# Tuning a nanobody against Darcynin 1

Target, Darcynin 1 from Pseudomonadota: MITVFVLLKTTREWLRLERSERNRIADTVLSTVLPDNKVTLRMFDAEAFTTKCTDVAMFEAEDMESFYFAIERLRDSELITKPYFEMVDIIPSLENGYKAFEKAS

Starting nanobody: EVQLVESGGGLVKPGGSLRLSCAASGFTFSDYSMAWFRQAPGKEREFVSKIWITGSTNYADSVKGRFTISRDNAKNSLYLQMNSLRAEDTAVYYCARIEFLFNGWLEIWGQGTLVTVSS

Predicted starting complex, target first:
């Protein structure tokens, strides 16, 4: 199980859309990006707290291959190519990695 | 006003079946993914099943193969067919409207319907 934080920034194209249309686009894309439970996504609002990004996408994946496939689907999707979002950074991480290291040592 | 009203809960013996319904109003039902969540006493609310706008479905591992989510867009209704029920399925079941930007936006819920699986 790995956790990857993807920092995203909304574009003017996205901001011009009505809320219902944003939901339709996102839902349609995500049904192809996340076709099963191997990768899940949680979204966090960051706009009020930093100028570096507007949103943080927290992906939890069974393994790196599952995450890689999800990101390839996302990268080719309307969410990125229109563009509606820009990827600012991709930050892979391990929850409690130091505790796991101490146990293995 | 967005409203979700669950029904179909009740008492059932282990191995039995129930069909839950959720009547939706106040929004364009076909424009949203929908989900079932459940909450057992003293536990956090947990994901059960989701049906995407596209009709694709996802299930929690604990219910896969036993539960079937479906929707009827013409009737603004969401369903959960629950088969081979077990005691650990006892919970209040909630219908929810999903919005992408709110991580399964849970503030739009029904009142819940109680399912009790007991001898």
């Amino acid at each position: 199980m790995i956790t990857v934080f993807v920092l995203l920034k909304t574009t003017r194209e996205w901001l011009r859309l009505e809320r219902s249309e944003r939901n339709r686009i996102a839902d349609t894309v995500l049904s192809t990006v996340l076709p099963d439970n191997k990768v899940t996504l949680r979204m966090f609002d960051a706009e009020a707290f930093t100028t570096k990004c507007t949103d943080v996408a927290m992906f939890e994946a069974e393994d790196m291959e599952s995450f890689y496939f999800a990101i390839e689907r996302l990268r080719d999707s309307e969410l990125i190519t229109k563009p509606y979002f820009e990827m600012v950074d991709i930050i892979p991480s391990l929850e409690n990695g130091y505790k796991a290291f101490e146990k293995a040592s | 006003e967005v409203q979700l009203v669950e029904s179909g809960g009740g008492l059932v013996k282990p191995g039995g079946s129930l069909r839950l319904s959720c009547a939706a109003s106040g929004f364009t039902f076909s424009d949203y993914s929908m989900a079932w969540f459940r909450q057992a006493p003293g536990k956090e609310r947990e994901f059960v099943s989701k049906i995407w706008i596209t009709g694709s479905t996802n299930y929690a591992d604990s219910v896969k193969g036993r539960f079937t989510i479906s929707r009827d867009n013409a009737k603004n209704s969401l369903y959960l067919q629950m088969n081979s029920l077990r005691a650990e399925d006892t919970a209040v079941y909630y219908c929810a409207r999903i919005e992408f930007l709110f991580n399964g936006w849970l503030e739009i819920w029904g009142q819940g319907t109680l399912v009790t699986v007991s001898s």

The site runs along a target helix bearing Asn23, Asp27, Leu30 and Ser31, through a loop around Pro35, and onto a strand carrying Met43. Both chains are numbered sequentially, without an antibody numbering scheme. Every structure and outcome here is computed; nothing is measured. Each variant makes swaps in the parent sequence, the best nanobody so far.

## 1. Phe100Tyr

Problem: What does Phe100Tyr do in CDR3?

Solution: It ranks about the same and is not kept. Phe100 lies against target Ala26, Leu30 and Met43, and its backbone hydrogen-bonds to Asn23. The more polar tyrosine retains only Leu30, while binder Ser33 gains a backbone bond to target Asp27.

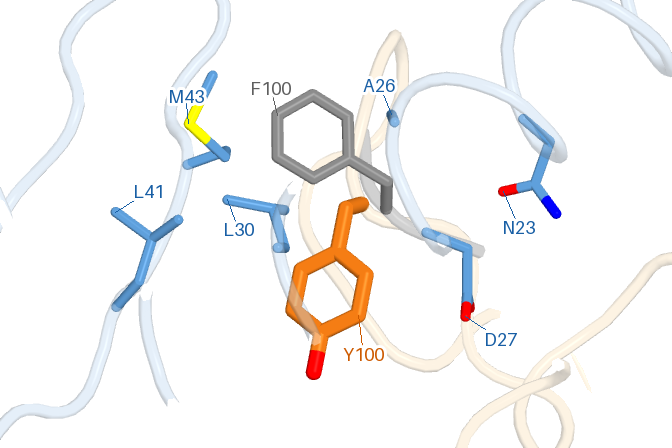
Phe100Tyr, old side chain gray and new orange, with target residues including Asn23, Leu30 and Met43 in blue. In every panel, a dashed line is a polar contact in that particular model; the text goes by what most predictions agree on, which may be fewer bonds.

## 2. Ser33Thr + Ile98Val + Glu99Gly

Problem: How does Ser33Thr + Ile98Val + Glu99Gly fare?

Solution: It ranks worse. Ser33 hydrogen-bonds to target Asp27 in the parent, while Ile98 and Glu99 only graze the target. The variant cannot be placed reliably, so no single swap takes the blame.

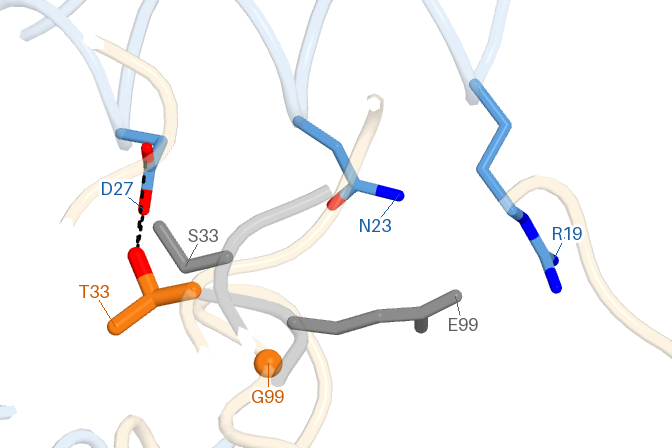
Ser33Thr and Glu99Gly with target Arg19, Asn23 and Asp27.

## 3. Ser33Leu + Asn58Ala + Leu101Ile

Problem: What follows from Ser33Leu + Asn58Ala + Leu101Ile?

Solution: The modelled interaction gets much weaker, and the pose is uncertain. Nonpolar side chains cannot reproduce the hydrogen bonds from Ser33 to target Asp27 and from Asn58 to the target's Pro35 backbone, a plausible cause. Leu101 has no consistent contact to lose.

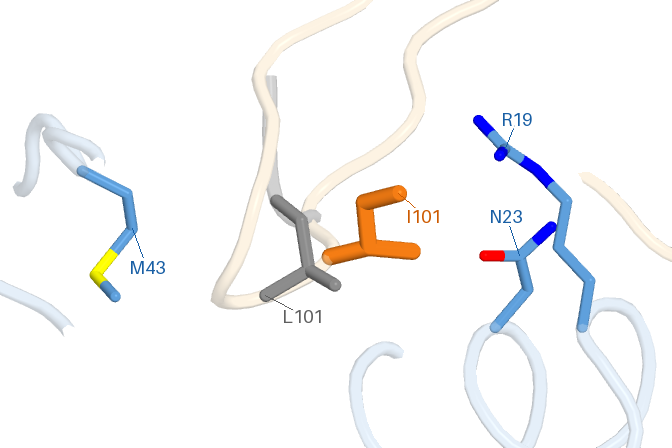
Leu101Ile with target Arg19, Asn23 and Met43.

## 4. Tyr32Gln + Ser33Thr + Asn58Asp

Problem: Does the all-polar set Tyr32Gln + Ser33Thr + Asn58Asp suit the site?

Solution: It is a far poorer predicted binder, with no dependable pose. Asparagine can donate a hydrogen bond to the carbonyl of target Pro35 and aspartate cannot, though the other swaps may also contribute.

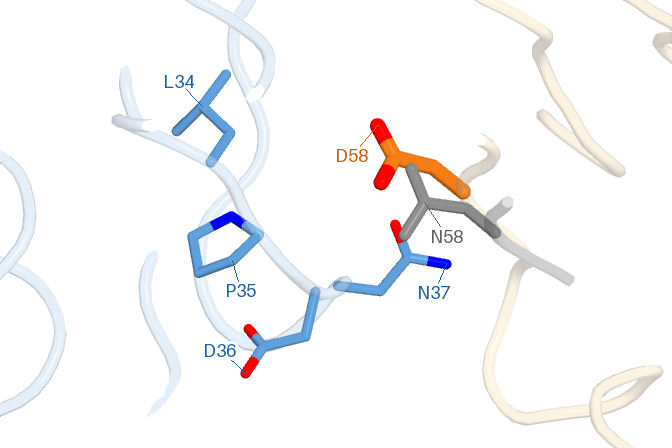
Asn58Asp with target Leu34, Pro35, Asp36 and Asn37.

## 5. Tyr32Asp + Tyr59Asn + Asn103Tyr

Problem: What about Tyr32Asp + Tyr59Asn + Asn103Tyr, one swap per CDR?

Solution: It underperforms in silico. In the parent, Tyr59 bonds through its backbone to target Asn37, and Asn103 rests on target Arg42. Where the replacements sit is unresolved, leaving the cause open.

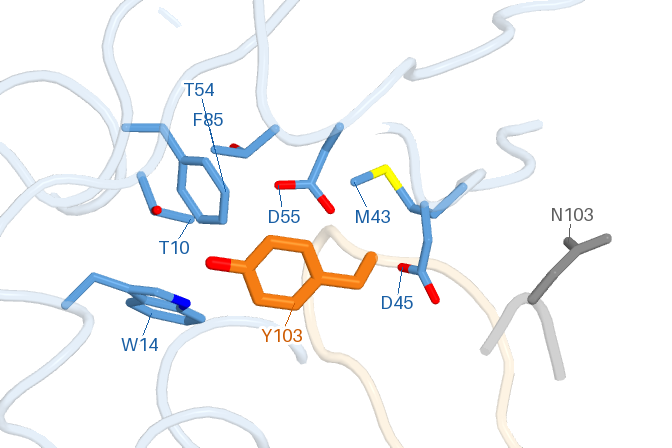
Asn103Tyr, overlaid on the parent's pose, with target Trp14, Met43 and Asp45.

## 6. Tyr32Phe

Problem: Does removing a CDR1 hydroxyl with Tyr32Phe matter?

Solution: The variant is predicted to bind better and becomes the parent sequence. Both rings merely brush target Asn23, so contacts do not explain the gain. A less polar ring may settle better within the nanobody.

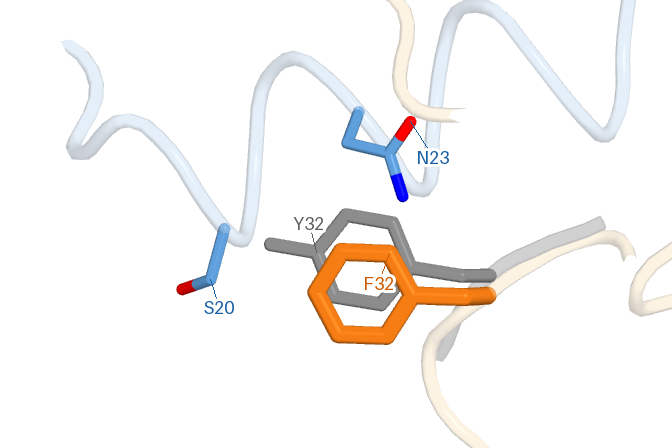
Tyr32Phe with target Ser20 and Asn23.

## 7. Phe32Ala + Phe102Met + Asn103Ser

Problem: How does Phe32Ala + Phe102Met + Asn103Ser compare?

Solution: It ranks far worse and has no trustworthy pose. In this parent, Phe102 nestles against target Thr10 and Trp14, while Asn103 skims target Asp45. Removing two aromatic rings may cost both packing and loop support.

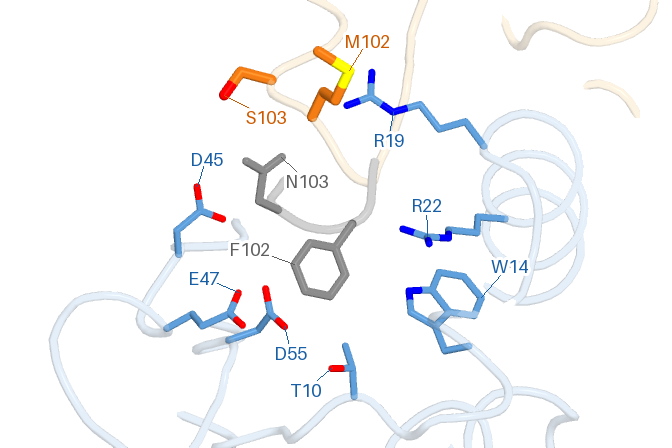
Phe102Met and Asn103Ser, overlaid on the parent's pose, with target Thr10, Trp14 and Asp45.

## 8. Phe32His + Asn58Asp + Phe100Leu

Problem: Where does Phe32His + Asn58Asp + Phe100Leu land?

Solution: It is predicted to bind much worse, in an uncertain orientation. Leucine may underfill the space Phe100 occupies against target Trp14, Ala26, Leu30 and Met43. The hydrogen-bond donor at binder position 58 also goes, and the effects cannot be separated.

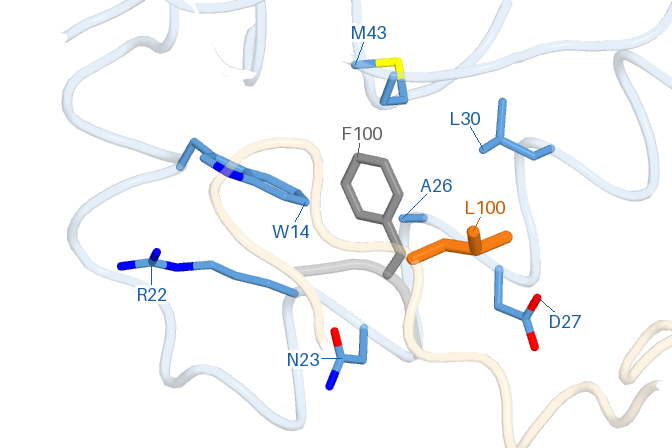
Phe100Leu with target Trp14, Ala26, Leu30 and Met43.

## 9. Ile53Gln + Asn58Arg + Asn103Lys

Problem: What do the longer side chains of Ile53Gln + Asn58Arg + Asn103Lys bring?

Solution: The modelled interaction gets far weaker, and no reliable pose emerges. Ile53 sits against target Asp27 and Asn58 bonds to target Pro35 in the parent; long, flexible replacements may fit these close contacts poorly.

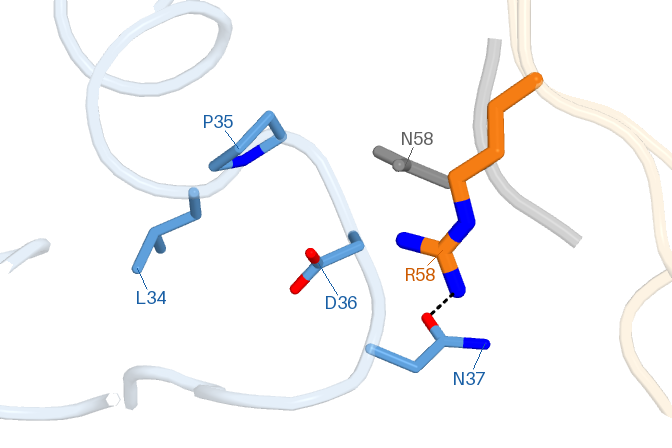
Asn58Arg with the target loop from Leu34 to Asn37.

## 10. Ser33Lys

Problem: What happens when Ser33Lys adds a positive charge to CDR1?

Solution: The variant ranks far worse and cannot be positioned with confidence. Lysine could in principle pair with target Asp27, but serine already reaches that carboxylate, suggesting too little room for a long side chain.

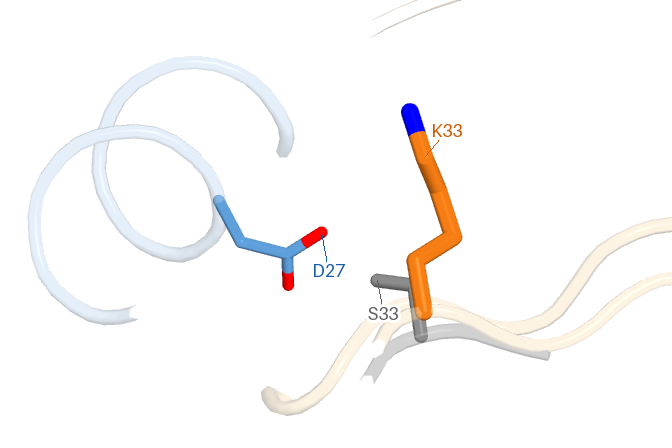
Ser33Lys with target Asp27.

## 11. Ile53Leu + Thr54Glu + Phe100Met

Problem: Does Ile53Leu + Thr54Glu + Phe100Met shift the balance?

Solution: It ranks about level, so the parent stays. Leu53 keeps the contacts with target Asp27 and adds Arg24. Glu54 trades target Thr28 for a hydrogen bond to Ser31. Met100 covers target Asp27 and Leu30 but gives up Trp14, Ala26 and Met43, while binder Trp105 picks up target Leu41. Gains and losses may cancel.

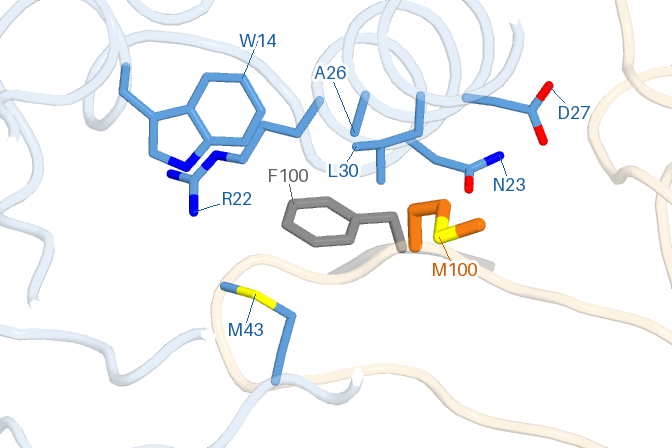
Phe100Met with target Trp14, Asp27, Leu30 and Met43.

## 12. Trp52Tyr

Problem: How does CDR2 respond to Trp52Tyr?

Solution: The result is a poorer predicted binder. Either ring lies across target Asp27, Leu30 and Ser31, but binder Asn58 loses its bond to target Pro35. The larger indole may help hold CDR2 in position.

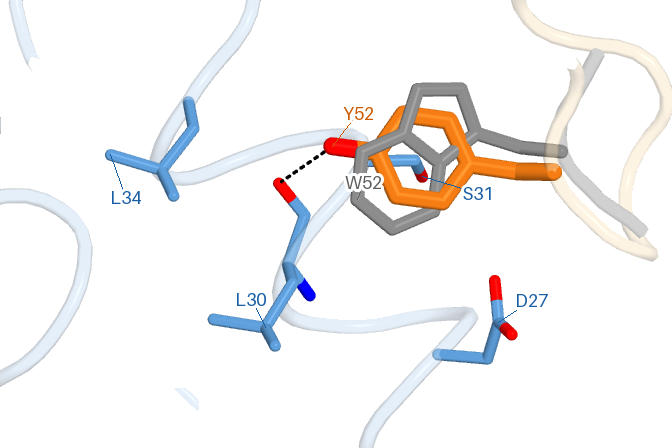
Trp52Tyr with target Asp27, Leu30, Ser31 and Leu34.

## 13. Asn103Gly

Problem: What does removing a CDR3 side chain with Asn103Gly do?

Solution: The modelled interaction gets stronger, and the swap is carried forward. Asn103 hardly reaches target Asp45, whereas Gly103 hydrogen-bonds to it through the backbone. Glycine's small size and flexibility probably allow a closer approach.

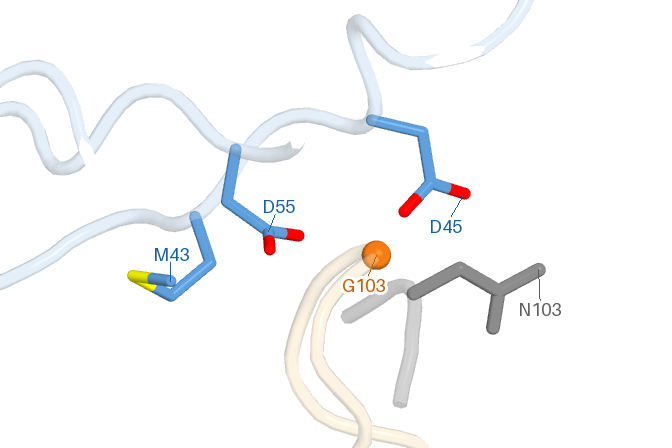
Asn103Gly with target Met43, Asp45 and Asp55.

## 14. Thr54Asn + Ser56Lys + Trp105Phe

Problem: What comes of Thr54Asn + Ser56Lys + Trp105Phe?

Solution: It outperforms the parent in silico and replaces it. Unlike Ser56, Lys56 reaches the helix steadily, leaning on target Ser31 and hydrogen-bonding to target Thr32. Asn54 keeps a bond to target Ser31 but leaves Thr28. Phe105 stays on target Leu30, without tryptophan's bond to the Leu41 backbone. Lysine's reach may help, but no variant isolates it.

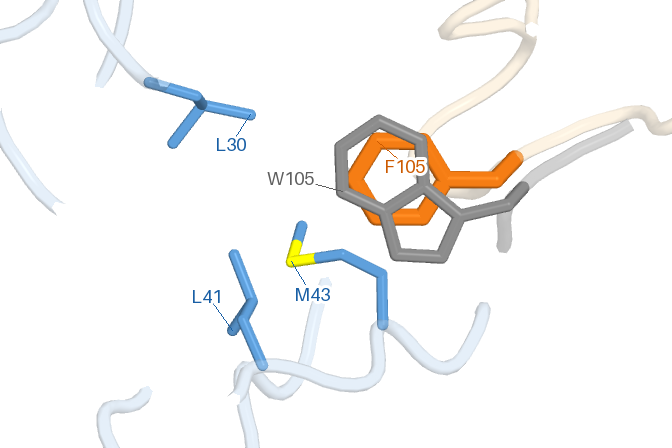
Trp105Phe with target Leu30, Leu41 and Met43.

## 15. Phe32Arg

Problem: How does trading a ring for a charge with Phe32Arg play out?

Solution: The variant is predicted to bind far worse. Arg32 still only grazes target Asn23, but contacts elsewhere rearrange. Binder Leu101 and Phe102 gain packing, while Glu99 loses its salt bridge to target Arg19 and Lys56 its bond to target Thr32. This suggests that binder position 32 helps organize the loops.

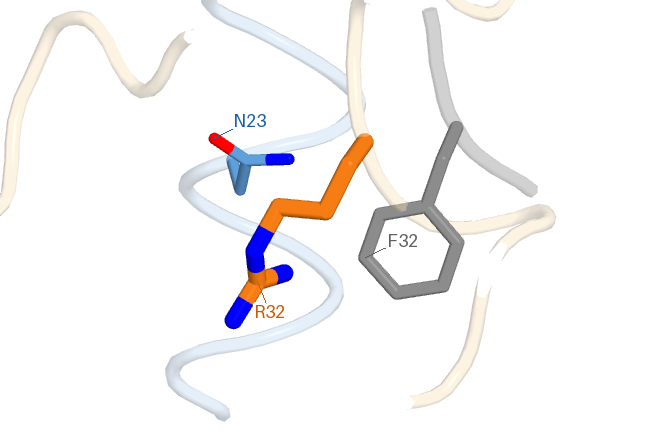
Phe32Arg with target Asn23.

## 16. Phe32Met

Problem: And the nonpolar swap Phe32Met?

Solution: It ranks worse. Contact with target Asn23 stays marginal, and binder Asn58 even gains a bond to the target's Leu34 backbone, so contacts leave the drop unexplained. Ring shape may matter beyond hydrophobicity.

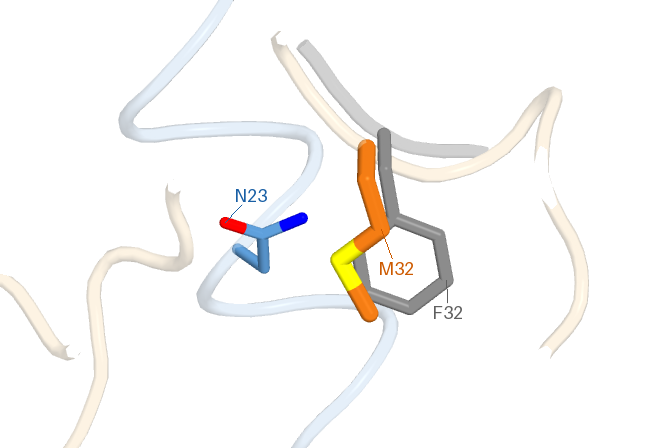
Phe32Met with target Asn23.

## 17. Asn58Asp + Leu101Gly + Glu107Tyr

Problem: What is the effect of Asn58Asp + Leu101Gly + Glu107Tyr?

Solution: It underperforms badly in silico. Asp58 lacks the bond to target Pro35, Gly101 gives up packing against target Arg19, and Lys56 loses its bond to target Thr32. Binder position 107 makes no lasting contact either way. Several losses may add up.

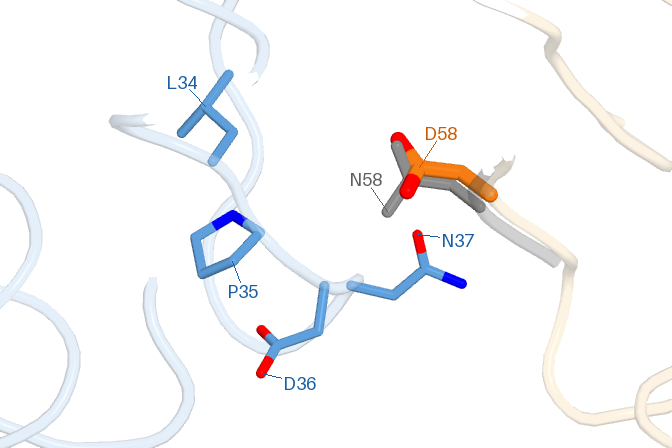
Asn58Asp with target Leu34, Pro35, Asp36 and Asn37.

## What this target wants

The best design carries Tyr32Phe + Thr54Asn + Ser56Lys + Asn103Gly + Trp105Phe. It ranks far better than the start, with a confidently predicted interface.

Final sequence: EVQLVESGGGLVKPGGSLRLSCAASGFTFSDFSMAWFRQAPGKEREFVSKIWINGKTNYADSVKGRFTISRDNAKNSLYLQMNSLRAEDTAVYYCARIEFLFGGFLEIWGQGTLVTVSS

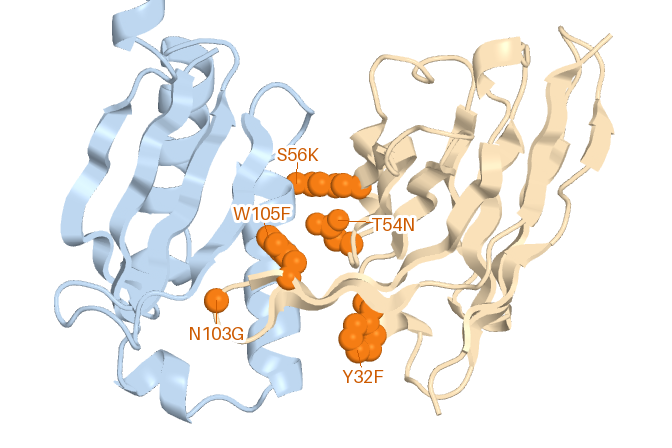
The final complex, with the target pale blue, the binder pale orange and side chains changed from the start as orange spheres.

Along the target helix, the predictions favor a small hydrogen-bonding Ser33 facing target Asp27, with Trp52 and Ile53 packed alongside. Binder Phe100 and Phe105 cover the hydrophobic patch around target Leu30, although position 100 tolerates tyrosine and, in one combination, methionine.

Around that core, they favor polar partners: binder Asn54 and Lys56 for target Ser31 and Thr32, binder Asn58 for the target's Pro35 backbone, and binder Glu99 for target Arg19. The nanobody also ranks best with glycine at 103, whose backbone meets target Asp45, and phenylalanine at 32, despite its scant contact.

In the binder, the predictions disfavor lysine at 33, tyrosine at 52, and arginine or methionine at 32. Every variant replacing Asn58 also ranks far worse, though always alongside other swaps.